# Side-chain swaps in a minibinder against the exodeoxyribonuclease 7 small subunit

The target was the exodeoxyribonuclease 7 small subunit from Paracoccus zeaxanthinifaciens: MSDIQTLSFEEAMRELEATVGKLETGEATLEDSIALYERGAALRAHCETRLREAEERVEKITLAANGQPSGTEPAEGL

The starting design was an 82-residue minibinder: SPSRRERVIEAFARLVLRQIKLDAREAKSPEEIRRVVEKHVEDLDVEEFEALIAEAERELDDDDDDAILDALEDALRRLRRR

Predicted structure:
Amino acid sequence: MSDIQTLSFEEAMRELEATVGKLETGEATLEDSIALYERGAALRAHCETRLREAEERVEKITLAANGQPSGTEPAEGL
Amino acid sequence: SPSRRERVIEAFARLVLRQIKLDAREAKSPEEIRRVVEKHVEDLDVEEFEALIAEAERELDDDDDDAILDALEDALRRLRRR
Repeated sequence: MSDIQTLSFEEAMRELEATVGKLETGEATLEDSIALYERGAALRAHCETRLREAEERVEKITLAANGQPSGTEPAEGL
Repeated sequence: SPSRRERVIEAFARLVLRQIKLDAREAKSPEEIRRVVEKHVEDLDVEEFEALIAEAERELDDDDDDAILDALEDALRRLRRR
């Protein structure tokens, strides 16, 4: 429960969607809806953290590919 | 990834809109509705804000939703002027 920080992006995304669904049913009390909203906001922040980590990794890979072609392949460009 | 980011933005927009609607049910005036909206959008960027308005437009079924949408659009106009 308190281990949101251990969730993968997909795990946190599924929990965010489930939390939204609980709020959308209208069955939660006011106190319960405040707790659900706070959990959803924490899950969203975690999702953003995982996305930023993945985007930084993709940007690093993209910059490497754009800045330096492989010098070992002569014709693989096939 | 744009699609992953779009999923997060859409889910969060639904979360925020639902909470706005719940809090606004206790509001007794348009000014109280504006305060509810402003509280919940304070830290949104433009992309999240636009998604929130799109969610509100999909749920336009009664007068409370109209007042919420008006407040959202006013707040977005103020954000864009900066």

The site was a helical surface, with the target's F9, M13, L16, V20, L23 and Y37 forming a hydrophobic strip and its E10, E24 and R44 supplying charge. The binder laid its first helix along this strip, with further contacts from H40 on its second helix and E48 on its third.

Every structure and every effect on binding here was computed, not measured. Each mutant was made from the baseline, the best design at that point, and compared with it.

## V8T and R14P

The predicted binding call for V8T with R14P was a large loss. Binder V8 had rested against target F9 and C47, while binder R14 lay on target V20 and formed a salt bridge with E24. The mutant could not be placed reliably. Proline may have disrupted the helix, and threonine brought a hydroxyl to a greasy spot, but their effects could not be separated.

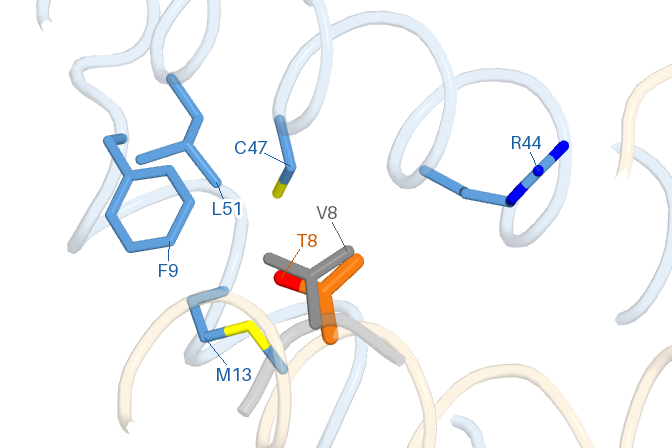
V8T beside target F9, M13, R44, C47 and L51, with the old side chain gray, the new one orange and target residues blue. Here and below, any dashes link polar atoms that lie close in one sampled model; the description keeps to bonds found in a majority of the models.

## R4V and R5K

Predicted affinity went sharply down with R4V and R5K. At binder position 4, valine kept target F9 but lost L51. At position 5, lysine leaned on target L51 and gave up arginine's salt bridge to target E55. Either loss could have mattered.

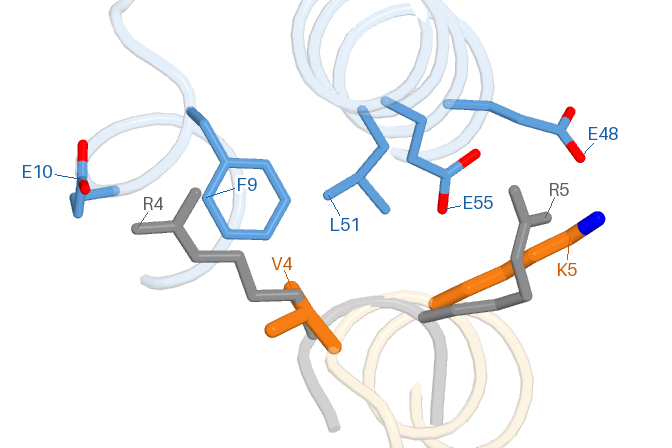
R4V and R5K with target F9, E10, E48, L51 and E55.

## R14M

With R14M, recognition of the target was expected to continue about unaltered. Methionine preserved the contact with target V20 without the salt bridge to E24, suggesting that arginine's aliphatic stem was more useful here than its charge. The starting design remained the baseline.

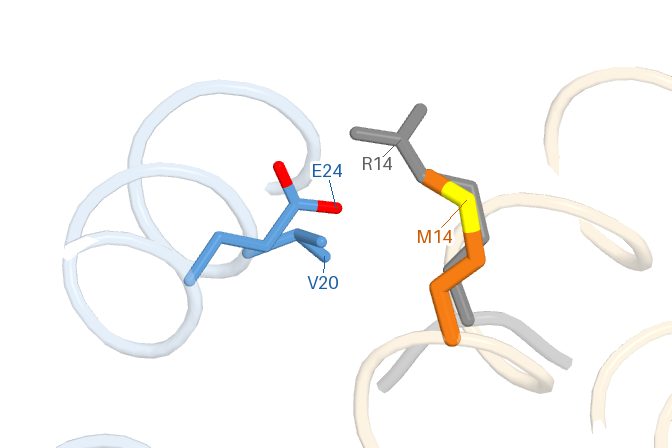
R14M with target V20 and E24.

## R14K and L15W

Computed against the baseline, R14K with L15W was strongly negative for binding. Binder L15 had nestled among target V20, L23, Y37 and G40, next to the patch covered by binder R14. No trustworthy arrangement emerged for the mutant. An indole may be too large for the hollow over that glycine, although the lysine could also have contributed.

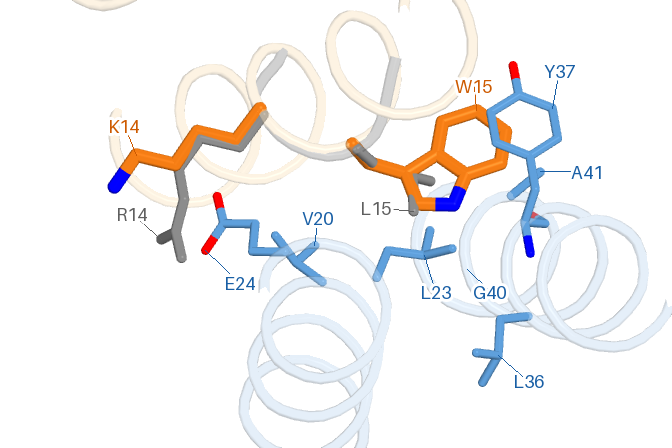
R14K and L15W laid onto the baseline pose, with target V20, L23, E24, Y37 and G40.

## L15Q

L15Q probably impaired binding severely, according to the prediction. The binder no longer docked convincingly. Glutamine is not much larger than leucine, so the likely difficulty was burying a polar amide against target V20, L23 and Y37.

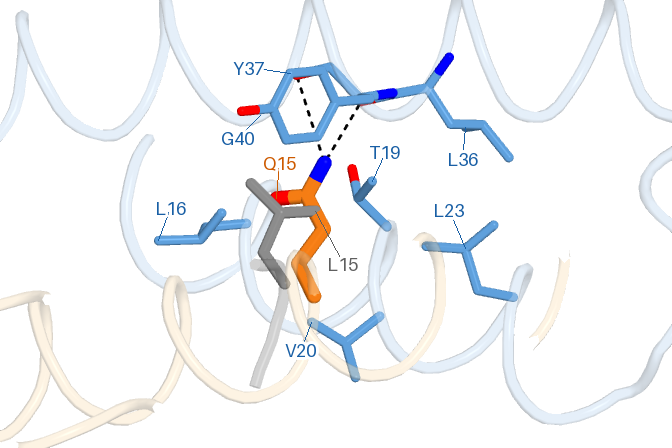
L15Q amid target L16, T19, V20, L23, L36, Y37 and G40.

## L15E

The modelled call for L15E was a large loss of binding. Again there was no dependable complex to inspect. A carboxylate in leucine's place would have to shed its water against nonpolar target side chains, presumably at considerable cost.

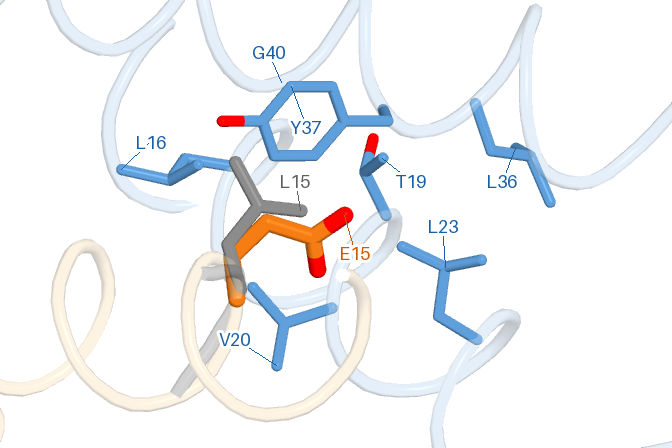
L15E laid onto the baseline pose, with target L16, V20, L23, Y37 and G40.

## F12Y and V16I

Predicted affinity went up with F12Y and V16I, and both were carried forward. Binder F12 had lain against target A41 and R44, of which tyrosine retained R44. Binder position 16 only grazed target Y37 before and after. Elsewhere, binder L22 picked up target L30, while binder H40 slipped away from Y37. These small shifts did not clearly explain the gain or assign it to either swap.

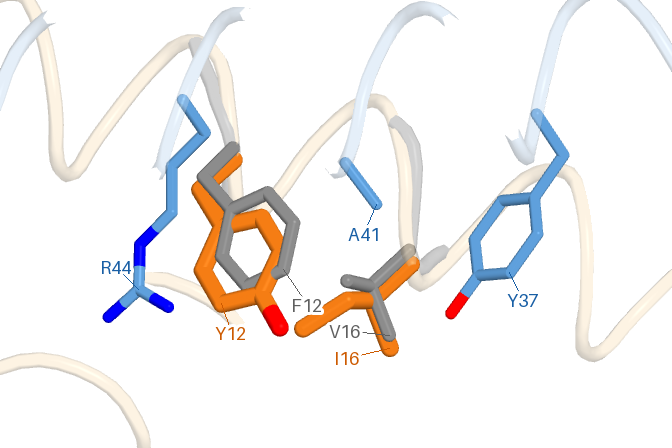
F12Y and V16I with target Y37, A41 and R44.

## R18G and Q19I

With R18G and Q19I, recognition was expected to improve, and the pair joined the baseline. Binder R18 had stretched over target L23 and E24, whereas glycine merely brushed L23. Isoleucine took over glutamine's contact with target Y37, and binder R14 settled more closely against target E24.

A hydrocarbon side chain plausibly suited the tyrosine ring better than an amide, and removing one arginine may have made room for the other. Neither swap was tested alone.

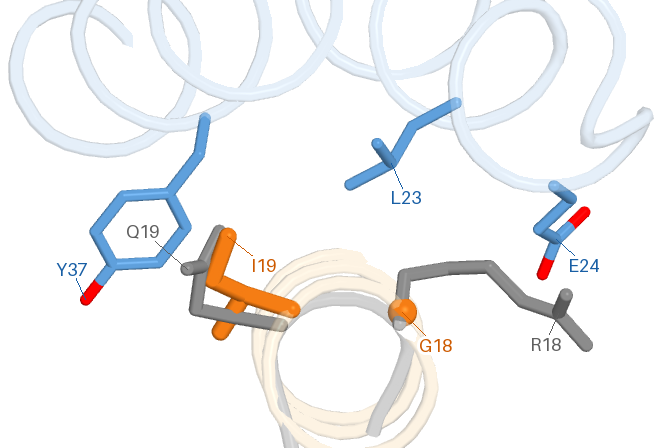
R18G and Q19I with target L23, E24 and Y37.

## R14I and E55D

Computed against the new baseline, R14I with E55D was strongly negative for binding. Binder R14 had engaged target V20 and E24, and binder E55, on the third helix, had sat near that same glutamate. The mutant's placement was too uncertain to read. Since methionine had been tolerated at position 14, losing the charge seemed an insufficient reason; isoleucine's branching close to the backbone may have fitted poorly.

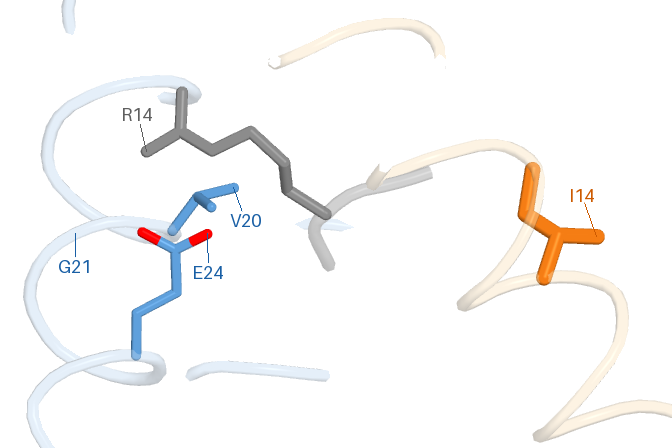
R14I laid onto the baseline pose, with target V20, G21 and E24.

## A11G and Y12F

A11G with Y12F probably weakened binding, as modelled. Binder A11 had tucked its methyl against target L16, while glycine only skimmed L16 and V20. Either ring at binder position 12 contacted target R44. Lost packing and glycine's low helix propensity offered a reasonable explanation, though the missing tyrosine hydroxyl could not be excluded.

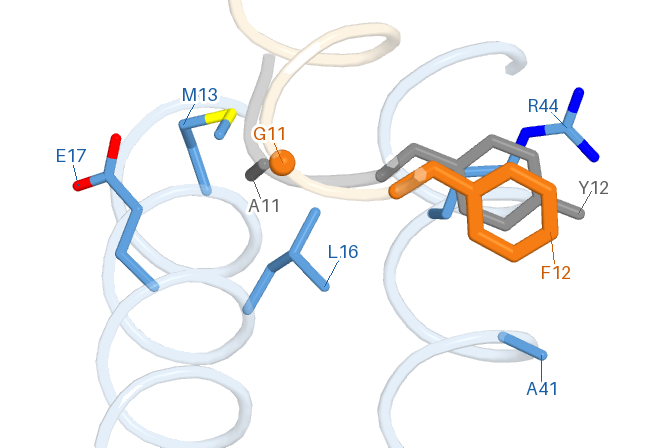
A11G and Y12F with target M13, L16, E17, A41 and R44.

## E55D

The predicted call for E55D alone was essentially no change, and it was not kept. The shorter binder side chain no longer sat near the like charge of target E24 and made no persistent target contact. This pointed to R14I as the likely source of the damage when the two swaps were combined.

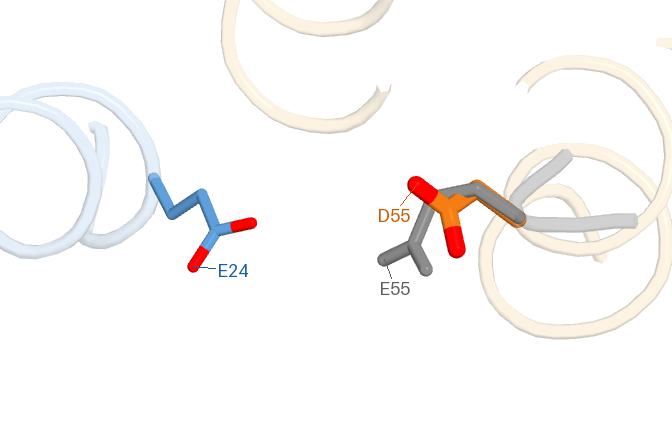
Binder E55D with target E24.

## L15I and E55A

Predicted affinity fell steeply with L15I and E55A. In this baseline, binder L15 touched target V20, Y37, G40 and A41. Isoleucine kept V20 and Y37 but traded the other two for target L16, T19 and L23. Binder A55 had no lasting partner. Binder Y12 and I16 gained packing against target A41 and Y37 respectively, while binder R14 lost its packing against E24.

Plenty of contact remained, so the size of the loss was not obvious from the structure. Leucine's shape may have mattered for reaching target G40, but E55A was never tested separately.

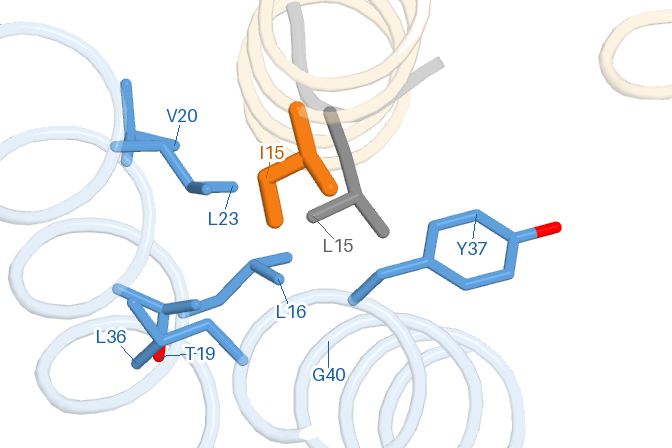
L15I amid target L16, T19, V20, L23, L36, Y37 and G40.

## H40Y

With H40Y, recognition was expected to improve, and this mutant became the baseline. Histidine on the binder's second helix had by now been making only glancing contact with target Y37; tyrosine sat properly against it. On the first helix, binder Y12, L15 and I19 gained target A41, L23 and S33 respectively, although binder L22 lost L30.

Here the gain belonged to a single swap. The larger ring probably closed a gap beside target Y37 and helped seat the main helix.

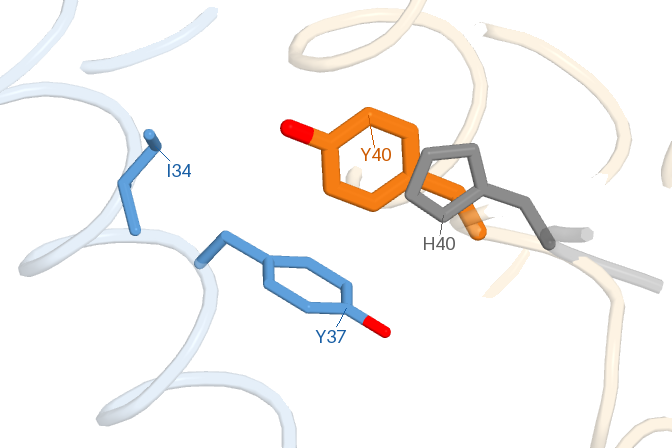
H40Y with target I34 and Y37.

## Y12F and E48D

Computed against that baseline, Y12F with E48D was about flat for binding, and neither was retained. Phenylalanine kept target A41 and R44. Binder D48 preserved the salt bridge to target R44 while avoiding the like charge of target E48.

Binder R5 paired with target E48 but also approached the positive R44, binder V8 reached target M13, and binder E55 left the vicinity of target E24. These changes may have cancelled, or simply counted for little.

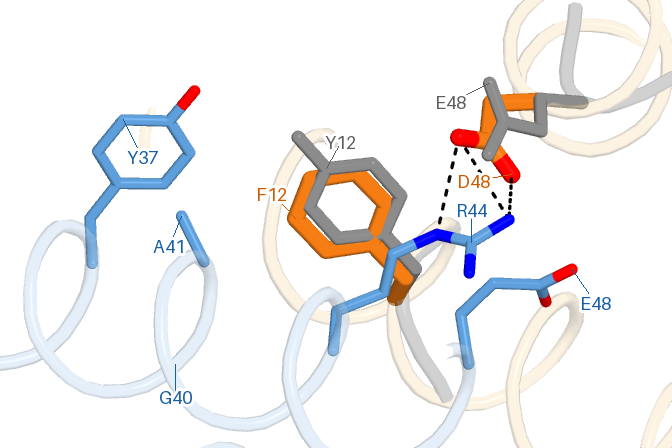
Binder Y12F and E48D with target Y37, G40, A41, R44 and E48.

## I19R and L22R

I19R with L22R probably impaired binding, by the calculation. Binder I19 had contacted target L23, S33, I34 and Y37; arginine lost L23, kept the rest and hydrogen-bonded to S33. At binder position 22, arginine exchanged target L23 and G26 for L30 and S33, adding a hydrogen bond to the backbone of target A28. Binder Y12 also lost target A41. The new hydrogen bonds apparently did not repay the lost hydrophobic cover and the cost of desolvating two charges.

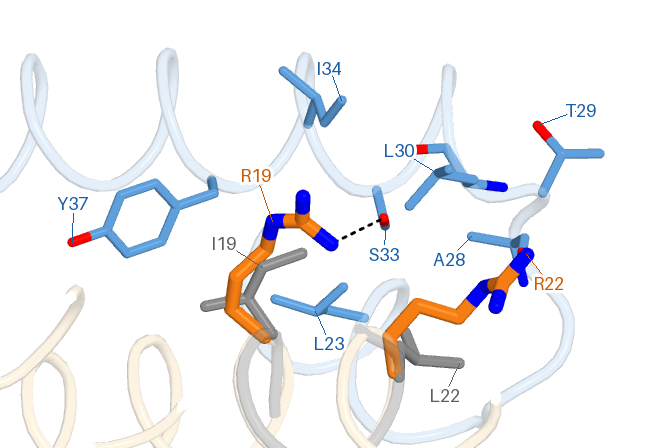
I19R and L22R with target L23, A28, L30, S33, I34 and Y37.

## A11M and Y12F

The modelled call for A11M with Y12F was no appreciable change, so the baseline stood. Methionine extended beyond target L16 to E17 and V20, and phenylalanine held target A41 and R44, while binder R14 lost its packing against target E24. There seemed to be room for a longer side chain at position 11, with no net reward in this pairing.

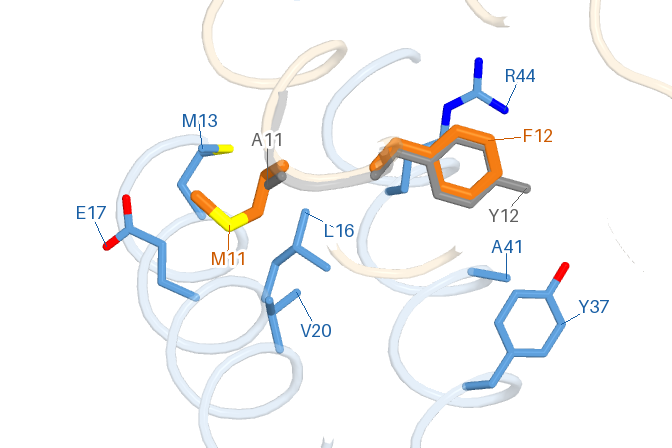
A11M and Y12F with target M13, L16, E17, V20, Y37, A41 and R44.

## R4I and R7N

Predicted affinity stayed roughly level with R4I and R7N, which were not carried forward. Isoleucine retained target F9 and L51 but lost the salt bridge to E10. Asparagine gave up the bridges to target E10 and E17 and scarcely reached M13. Those ion pairs evidently added little, as is common where water competes for the charges.

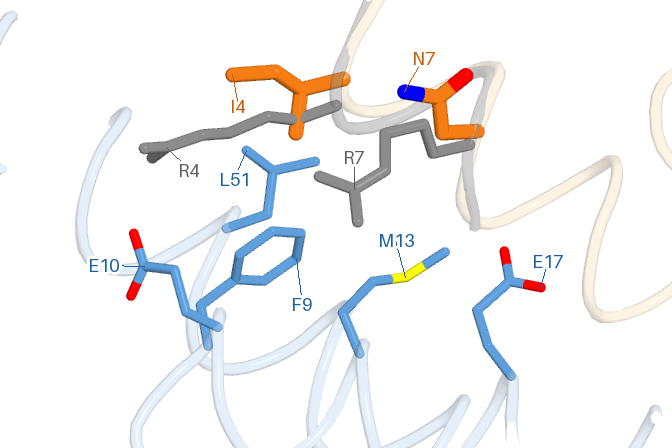
R4I and R7N with target F9, E10, M13, E17 and L51.

## R4P

With R4P, recognition was expected to continue much as before, and the swap was not kept. Proline held target F9 but lost L51 and the bridge to E10. It was probably tolerated because position 4 lies at the start of the binder's helix, where a backbone NH is not needed. This tolerance cast suspicion on R5K in the earlier pairing with R4V, although the baseline had changed since.

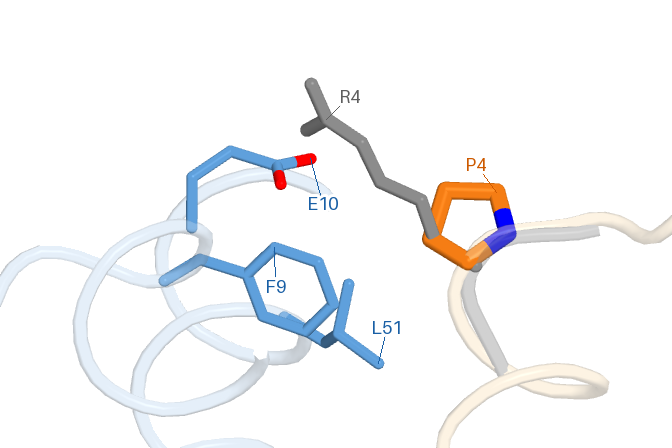
R4P with target F9, E10 and L51.

## The final design

The best design overall was the H40Y mutant, which also carried F12Y, V16I, R18G and Q19I: SPSRRERVIEAYARLILGIIKLDAREAKSPEEIRRVVEKYVEDLDVEEFEALIAEAERELDDDDDDAILDALEDALRRLRRR

It was predicted to bind far better than the start, in a confidently modelled complex. At the far end of the first helix, binder D23 also contacted target L30, and binder R25 hydrogen-bonded to the backbone of target G26.

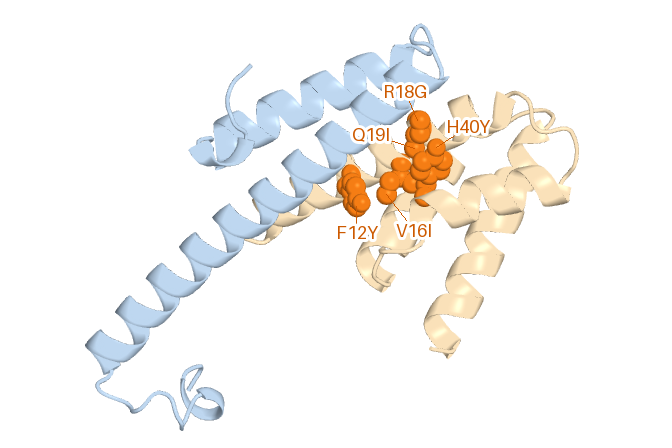
The whole final complex, with the target pale blue, the binder pale orange and side chains that differ from the start as orange spheres.

## What this target wants

The predictions favored a helix presenting a hydrophobic face to the strip from target F9 to Y37. At its centre was binder L15, set against target V20, L23, Y37 and G40; every mutant that replaced it fared far worse. Around it, the favored binder had valine at 8, alanine or methionine at 11, an aromatic ring at 12 against target R44, and a long, unbranched side chain such as arginine or methionine at 14.

Each predicted gain included a swap near target Y37: isoleucine at binder 16, isoleucine at 19 and tyrosine at 40, with only the last shown to help alone. Hydrophobic residues at 19 and 22 were preferred to a pair of arginines, whereas the salt bridges from binder positions 4, 7 and 14 looked dispensable in separate mutants.

The predictions argued most directly against polar or charged residues at binder position 15. On the weaker evidence of paired swaps, they also discouraged tryptophan or isoleucine at 15, proline or isoleucine at 14, glycine at 11, and possibly threonine at 8 and lysine at 5.